# Editing an antibody against a thioredoxin-like domain

The surface this antibody Fv covers is a helix and its neighbouring loops and strand, on a thioredoxin-like fold domain-containing protein from Chloroflexota. All structures and outcomes here are computed, not measured.

Target: MIDLKILGYQSAQRYAVRQTVVAAERVFKNEHPDLKIVITELKDWVKIEQYTPVLSAPSLVVNEKLVCVGRFPSRDEVLGWLRSAVID

Starting binder: VH: EVQLLESGGGLVQPGGSLRLSCAVSGITSNYGDMNWVRQAPGKGLEWIGIIDHEGIKFYATWAKGRFTISRDNSKNTVYLQMNSLRAEDTAVYYCARGDDGDGLSDDFDLWGQGTLVTVSS VL: DIQMTQSPSSVSASVGDRVTITCQSSPSVLGDDLSWYQQKPGKAPKLLIYEADKLQSGVPSRFSGSGSGTDFTLTISSLQPEDFATYYCGGEFEEGDFLTFGGGTKVEIK

The two are predicted to dock like this:
């Protein structure tokens, strides 16, 4: 199981990242059909601050590792982080 | 106190175009994520699309290609441009705030009064 | 393909009755991102419950929300005359459009 958290203060920004994550997940699931990915969102500053002080743009956490800070990731970046989580 | 007021509704022929406005008034300079939602007479609510304060926007699958959301922050106004209108687009159109500018909620805590669009020959 | 089914489509009830409205989704709602709205004829919807079970400011405590995953409930513990309205759920999903509404439940005087 891979735990993926989308950190985003603004709803539209979280939604943008979620669409990218779902696109990466489709490719990843073809490679690892038995692995489950759980996607959650952190929306408030108290919870986000436990990982990063950046609130103006989204961030991404994979298995408690902050992989992307304060920017929108690409599908290929997310796919790479998911693949790395399998190796670890 | 923040208020939303839609305008620009009216009677339009099939195939026509119409631009709706959602004026935001009150004390906030950042009025958050703005949504358009419609309701055909006697029917339920239907989400159309969202735009954030930076201009990032998304549409319902059925609306993509025909409807465009834009915003002019200097006028505190969000617009809905509707093209190639059909009879089934007849509805009351609401703007709704999904985020009060603080990013705390993705639910619609503030709605305008609505503006009626009638598409009829 | 997202489905949001509200049950019942209408209910007739008396003042003082306990009313329960359900919203069933396919697939599961993302986290607890499910809201309930009240709408009276000729008026805009009004938010009642957000994040499945959180009461919006200014909403009477006789309203409550519960549920998770695919099954959500709005309860009115003791129906008042001002509660006769149509109620909608709205949910966010992992995939698909940002927001999807249920078909509505009309609460009428018996």
């Amino acid at each position: 199981m891979i735990d993926l958290k989308i950190l985003g203060y603004q709803s539209a920004q979280r939604y943008a990242v979620r669409q990218t994550v779902v696109a990466a997940e489709r490719v990843f699931k073809n490679e690892h059909p038995d692995l489950k990915i759980v996607i959650t969102e952190l929306k408030d500053w108290v919870k986000i601050e436990q990982y990063t002080p950046v609130l103006s743009a989204p961030s991404l956490v994979v298995n408690e590792k902050l992989v992307c800070v304060g920017r929108f990731p690409s599908r290929d970046e997310v796919l790479g982080w998911l693949r790395s989580a399998v190796i670890d | 106190e923040v208020q939303l007021l839609e305008s620009g509704g009216g009677l339009v022929q099939p195939g026509g175009s119409l631009r709706l406005s959602c004026a935001v008034s009150g004390i906030t300079s950042n009025y958050g994520d703005m949504n358009w939602v419609r309701q055909a007479p006697g029917k339920g609510l239907e989400w159309i699309g969202i735009i954030d304060h930076e201009g990032i926007k998304f549409y319902a699958t059925w609306a993509k290609g025909r409807f465009t959301i834009s915003r002019d922050n200097s006028k505190n106004t969000v617009y809905l441009q509707m093209n190639s209108l059909r009879a089934e687009d007849t509805a009351v159109y609401y703007c709704a705030r999904g985020d009060d500018g603080d990013g705390l909620s993705d639910d619609f805590d503030l709605w305008g009064q609505g503006t009626l669009v009638t598409v009829s020959s | 393909d997202i489905q949001m089914t509200q049950s019942p489509s209408s209910v007739s009830a008396s003042v003082g009755d306990r009313v329960t409205i359900t919203c069933q989704s396919s697939p599961s709602v993302l986290g607890d991102d499910l809201s309930w709205y009240q709408q009276k004829p000729g008026k805009a919807p009004k938010l009642l419950i957000y994040e499945a079970d959180k009461l919006q400011s200014g909403v009477p405590s006789r309203f409550s929300g519960s549920g998770s995953g695919t099954d959500f409930t709005l309860t009115i513990s003791s129906l008042q005359p001002e509660d006769f309205a149509t109620y909608y759920c709205g949910g966010e999903f992992e995939e698909g459009d940002f927001l999807t509404f249920g078909g509505g439940t009309k609460v009428e005087i018996k």

Binder residues are marked VH or VL and numbered sequentially along each chain; unmarked residues belong to the target. VH meets target Q10 through A16, while VL reaches Y15, R18, R26 and the strand carrying I39 and E41. Each candidate edits the running best, initially the starting binder.

## Candidate 1: VH E to R at position 54; VL E to L at 94 and D to L at 97

What is the predicted consequence for binding?

Result: Greatly reduced binding. VL L94 escapes a like-charge approach to E25 and packs against V22, but the backbone hydrogen bond to R18 disappears, as does VL G96's to Y15. VH R54 only grazes the target, and VL L97 drops its faint touch on Y15. Added grease may not compensate for a disturbed CDR-L3.

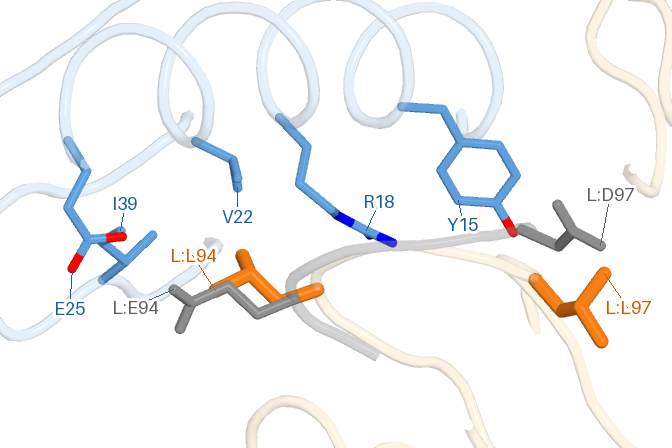
VL E to L at 94 and D to L at 97 near Y15, R18 and V22, with old side chains gray, new ones orange and target residues blue. Only one of the repeated predictions is pictured each time, with dashes for its possible hydrogen bonds; a bond that most other predictions lack is treated as absent in the text.

## Candidate 2: VH F to K at position 58, D to F at 99 and G to Q at 103

Do these edits make a better binder?

Result: No, a far worse one is predicted, with no reliable placement. VH F58 had rested on Y15, A16 and Q19, a patch that plausibly suits a ring better than a charge. The other two positions only brushed the target.

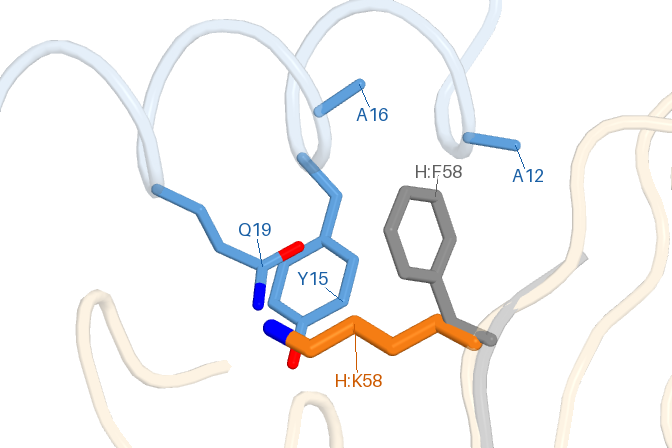
VH F to K at 58, laid onto the earlier pose near Y15, A16 and Q19.

## Candidate 3: VH D to Y at position 102; VL L to F at 30 and E to V at 92

Does this combination raise predicted binding?

Result: It doesn't; it lowers it sharply, leaving the pose uncertain. Valine cannot keep VL E92's salt bridge to R18, one possible cause. VL L30 had packed against R18 and E41, while VH D102 hardly reached Y9.

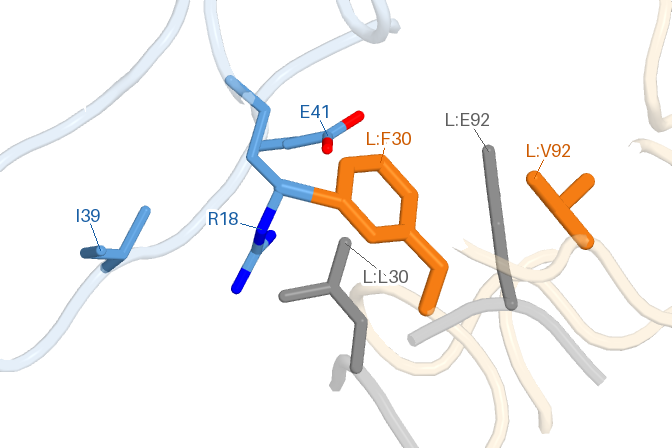
VL L to F at 30 and E to V at 92 near R18, I39 and E41.

## Candidate 4: VH I to T at position 56; VL L to F at 30 and F to T at 98

How does predicted binding respond?

Result: Enhanced binding, and this becomes the running best. VL F30 adds I39 to its contacts with R18 and E41, suggesting that a broad ring fits between helix and strand. VH T56 shifts from F72 to A12 and Q13, and the smaller VL T98 still packs on Y15. The credit cannot be divided, but VL F30 alone seems unlikely to explain candidate 3.

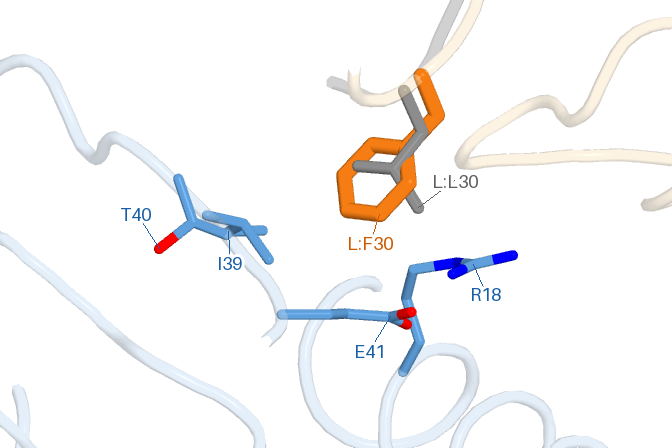
VL L to F at 30 beside R18, I39, T40 and E41.

## Candidate 5: VH D to E at position 33 and D to N at 106; VL F to L at 30

Is this predicted to be a better binder?

Result: No, a worse one. The longer VH E33 hydrogen-bonds to the backbone of A12 as well as S11. However, neutral VH N106 gives up salt bridges to R14 and K43, and VL L30 only skims R18 and E41. Those losses probably outweigh the gain.

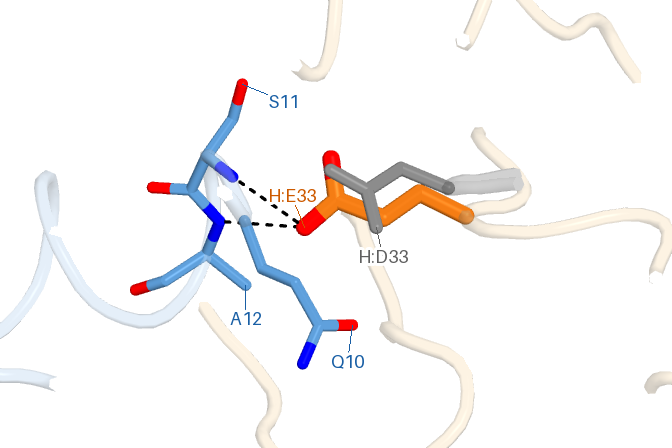
VH D to E at 33 beside Q10, S11 and A12.

## Candidate 6: VH I to S at position 50, T to N at 56 and D to I at 99

Do these edits raise binding?

Result: They don't; predicted binding plunges, and no dependable pose emerges. Serine may be too small and polar to replace VH I50 against A12 and Y15. VH T56's packing on A12 and Q13 is also at stake; VH D99 was peripheral.

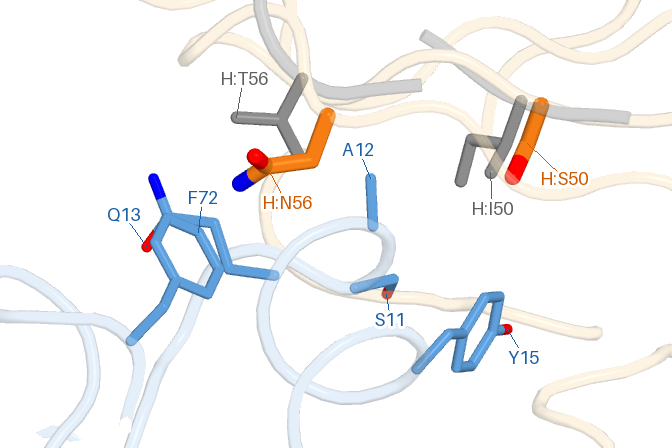
VH T to N at 56 and I to S at 50, laid onto the earlier pose near A12, Q13 and Y15.

## Candidate 7: VH D to L at position 33; VL F to V at 30 and T to I at 98

What happens to predicted binding?

Result: Greatly reduced binding, without a trustworthy pose. Leucine's side chain cannot make VH D33's hydrogen bond to the S11 backbone, and valine offers less surface than VL F30. VL I98 also alters a Y15 contact, so the blame is unresolved.

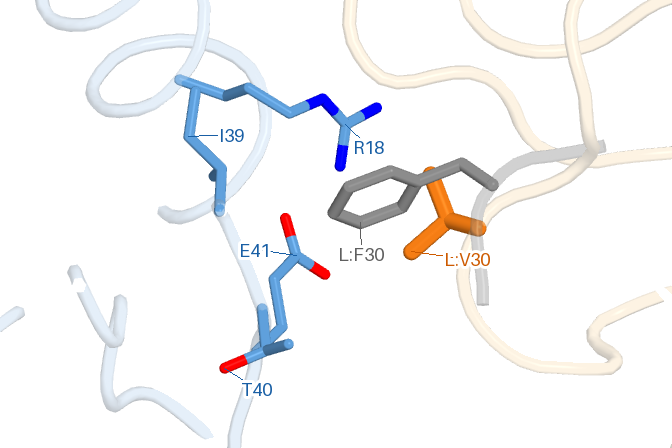
VL F to V at 30, laid onto the earlier pose near R18, I39 and E41.

## Candidate 8: VH L to K at position 104; VL F to G at 30 and L to W at 99

Do these edits make a better binder?

Result: No, the prediction is far worse. Glycine removes the ring that covered R18, I39 and E41. VH K104 and VL W99 replace marginal contacts with nothing stable. VH D33's hydrogen bond and VL E92's salt bridge also vanish, suggesting a wider shift.

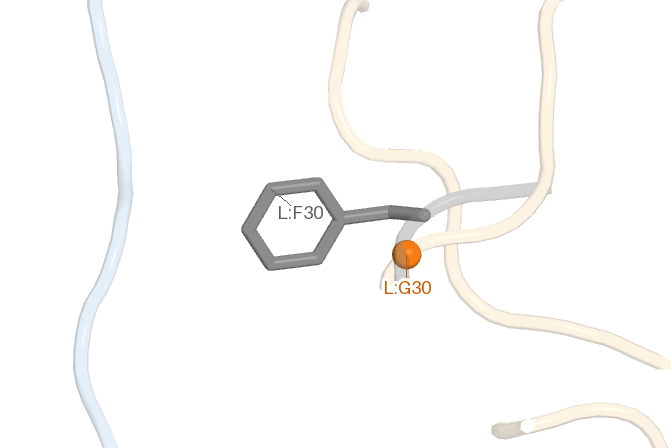
VL F to G at 30, with the old binder laid onto the new pose and no target residue close enough to draw.

## Candidate 9: VH D to E at position 33, L to G at 104 and S to G at 105

Does this combination raise predicted binding?

Result: It does, and it becomes the running best. VH E33 again reaches the S11 and A12 backbone. An acid suits the start of a helix, where backbone NH groups lack partners. The glycines, like their predecessors, touch only lightly, but may let CDR-H3 settle. This points to the other edits as candidate 5's problem.

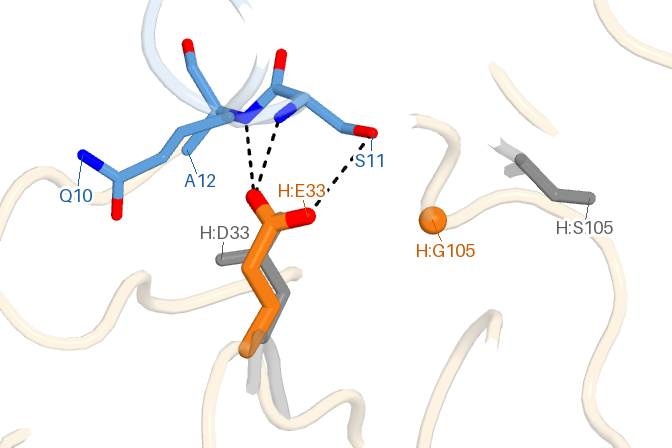
VH D to E at 33 and S to G at 105 near Q10, S11 and A12.

## Candidate 10: VH E to D at position 33 and D to N at 52; VL F to Y at 30

What is the predicted consequence for binding?

Result: Greatly reduced binding, with the pose in doubt. The edits shorten the acid at the helix start, neutralise VH D52, which hydrogen-bonded to Q13, and add a hydroxyl to the ring on I39. VH D33 worked in earlier models, so it is unlikely to be the whole cause.

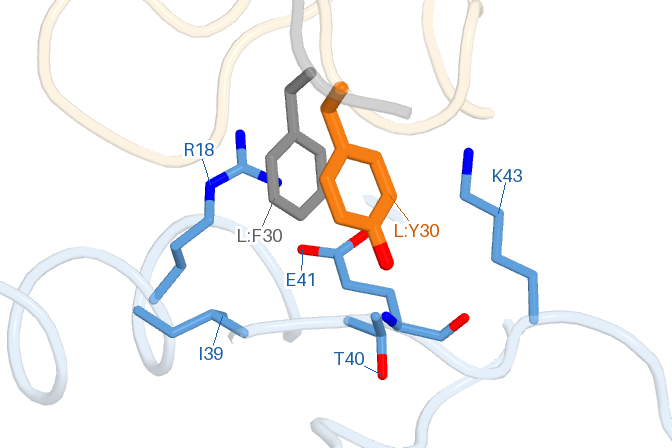
VL F to Y at 30, laid onto the earlier pose near R18, I39 and E41.

## Candidate 11: VH F to Y at position 58 and G to M at 105; VL T to L at 98

Is this predicted to be a better binder?

Result: No, a far worse one. VH Y58 loses the packing on Y15, A16 and Q19, and VH M105 finds no lasting contact, although VL L98 stays on Y15. The added bulk may crowd the helix away.

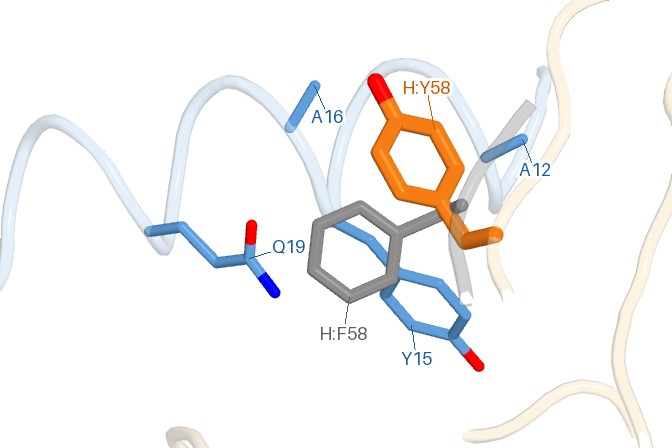
VH F to Y at 58 near Y15, A16 and Q19.

## Candidate 12: VH E to L at position 33; VL F to K at 30 and L to D at 99

Do these edits raise binding?

Result: They don't; predicted binding falls steeply, and the placement is unreliable. Leucine again removes the acid at the helix start. VL K30 could meet E41 but might be repelled by R18, while VL D99 puts charge where leucine grazed Y15.

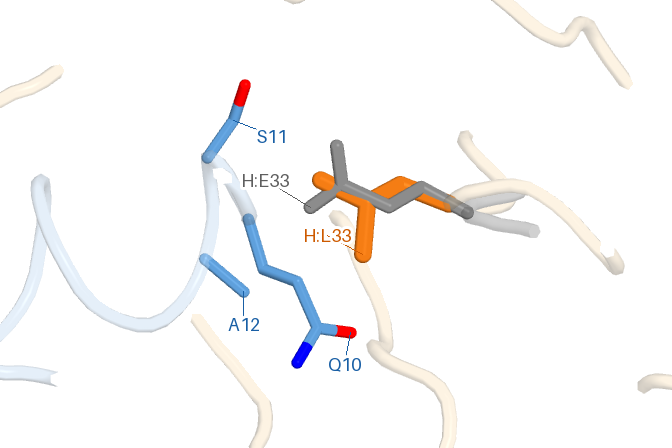
VH E to L at 33, laid onto the earlier pose near Q10, S11 and A12.

## Candidate 13: VH F to T at position 58; VL E to M at 92 and T to D at 98

How does predicted binding respond?

Result: Greatly reduced binding. VH T58 still touches Y15 and Q19 and gains hydrogen bonds to the A12 and A16 backbone. But VL M92 trades the R18 salt bridge for packing, and VL D98 leaves Y15. The new bonds apparently cannot offset the lost ring and charge pair.

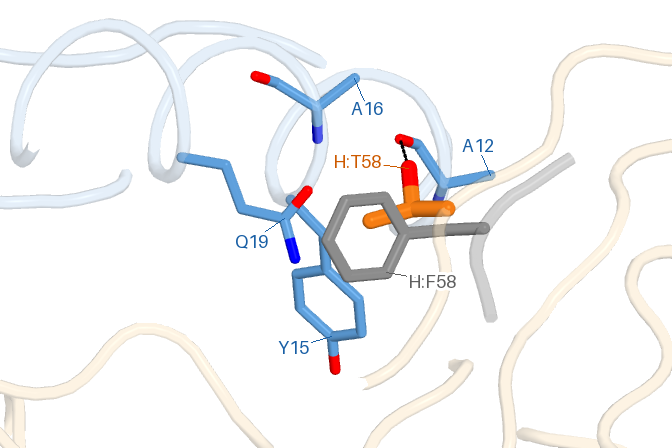
VH F to T at 58 near A12, Y15, A16 and Q19.

## Candidate 14: VH I to K at position 50; VL D to Y at 33 and E to R at 92

Do these edits make a better binder?

Result: No, a far worse one is predicted, with no settled pose. The acids that paired with K43 and R18 are both gone, and VL R92 would face a like charge in R18. VH K50 also puts charge where isoleucine packed on A12 and Y15.

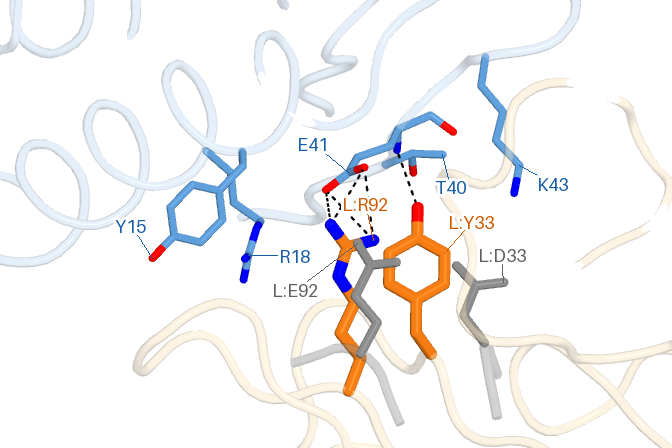
VL E to R at 92 and D to Y at 33 near R18, E41 and K43.

## Candidate 15: VH H to T at position 53 and D to N at 100; VL E to D at 92

Does this combination raise predicted binding?

Result: It does, and it becomes the running best. VH T53 keeps the backbone hydrogen bond to Q10 and adds side-chain bonding and packing. The shorter VL D92 leaves Y15 but retains the R18 salt bridge, while framework VH W47 now packs on Y15. VH position 100 has no stable contact before or after, so its role is unexplained.

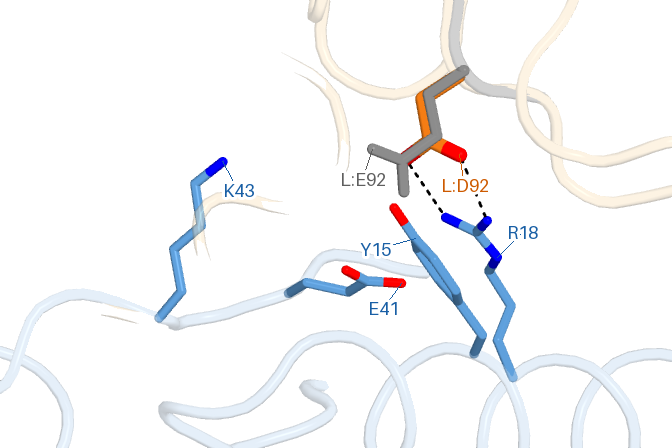
VL E to D at 92 near Y15, R18 and E41.

## Candidate 16: VH D to L at position 52 and F to Y at 58; VL F to Q at 30

What happens to predicted binding?

Result: Greatly reduced binding, with no credible pose. VH L52 cannot make the side-chain hydrogen bond to Q13, VH Y58 adds a hydroxyl by the helix, and VL Q30 removes the ring on the strand. Any of these could contribute.

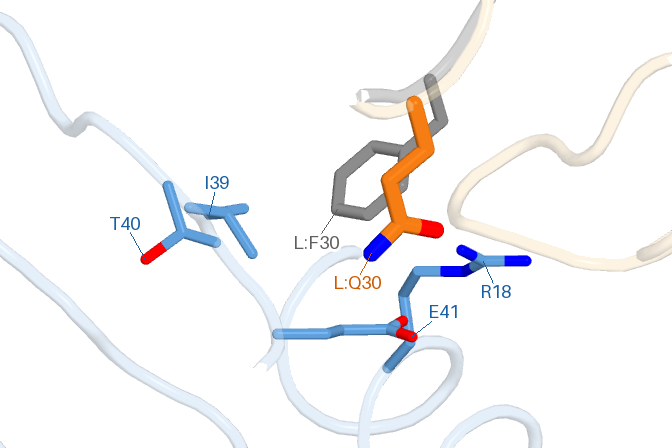
VL F to Q at 30, laid onto the earlier pose near R18, I39 and E41.

## What this target wants

Candidate 15 is the overall best, carrying the edits of candidates 4 and 9 along with its own. It has a confidently modelled interface and is predicted to bind far better than the start.

Final binder: VH: EVQLLESGGGLVQPGGSLRLSCAVSGITSNYGEMNWVRQAPGKGLEWIGIIDTEGTKFYATWAKGRFTISRDNSKNTVYLQMNSLRAEDTAVYYCARGDNGDGGGDDFDLWGQGTLVTVSS VL: DIQMTQSPSSVSASVGDRVTITCQSSPSVFGDDLSWYQQKPGKAPKLLIYEADKLQSGVPSRFSGSGSGTDFTLTISSLQPEDFATYYCGGDFEEGDTLTFGGGTKVEIK

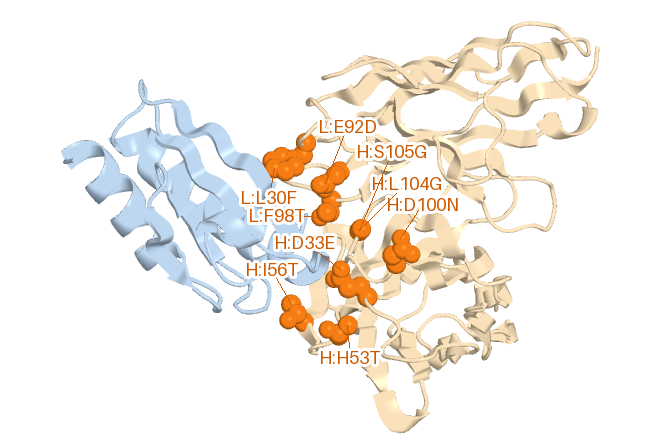
The final complex, with the target pale blue, the binder pale orange and side chains that differ from the start as orange spheres.

Because edits always came in groups, advice on single positions is inference. At the helix start, the predictions favor an acid at VH 33, with glutamate reaching the S11 and A12 backbone. Polar VH D52, T53 and E54 engage Q10 and Q13, and glycines occupy VH 104 and 105.

Around A12 and Y15, they favor uncharged packing from VH I50, T56 and F58 and VL T98. Across R18 and the strand, they favor phenylalanine at VL 30. The target's basic residues call for acids: VL 92 for R18, VL 33 for K43 and VL 95 for R26.

The predictions argue against removing those acids, putting leucine at VH 33, or placing charge on the Y15 patch. Every candidate that replaced VH F58 or VL F30 fared worse, even with tyrosine.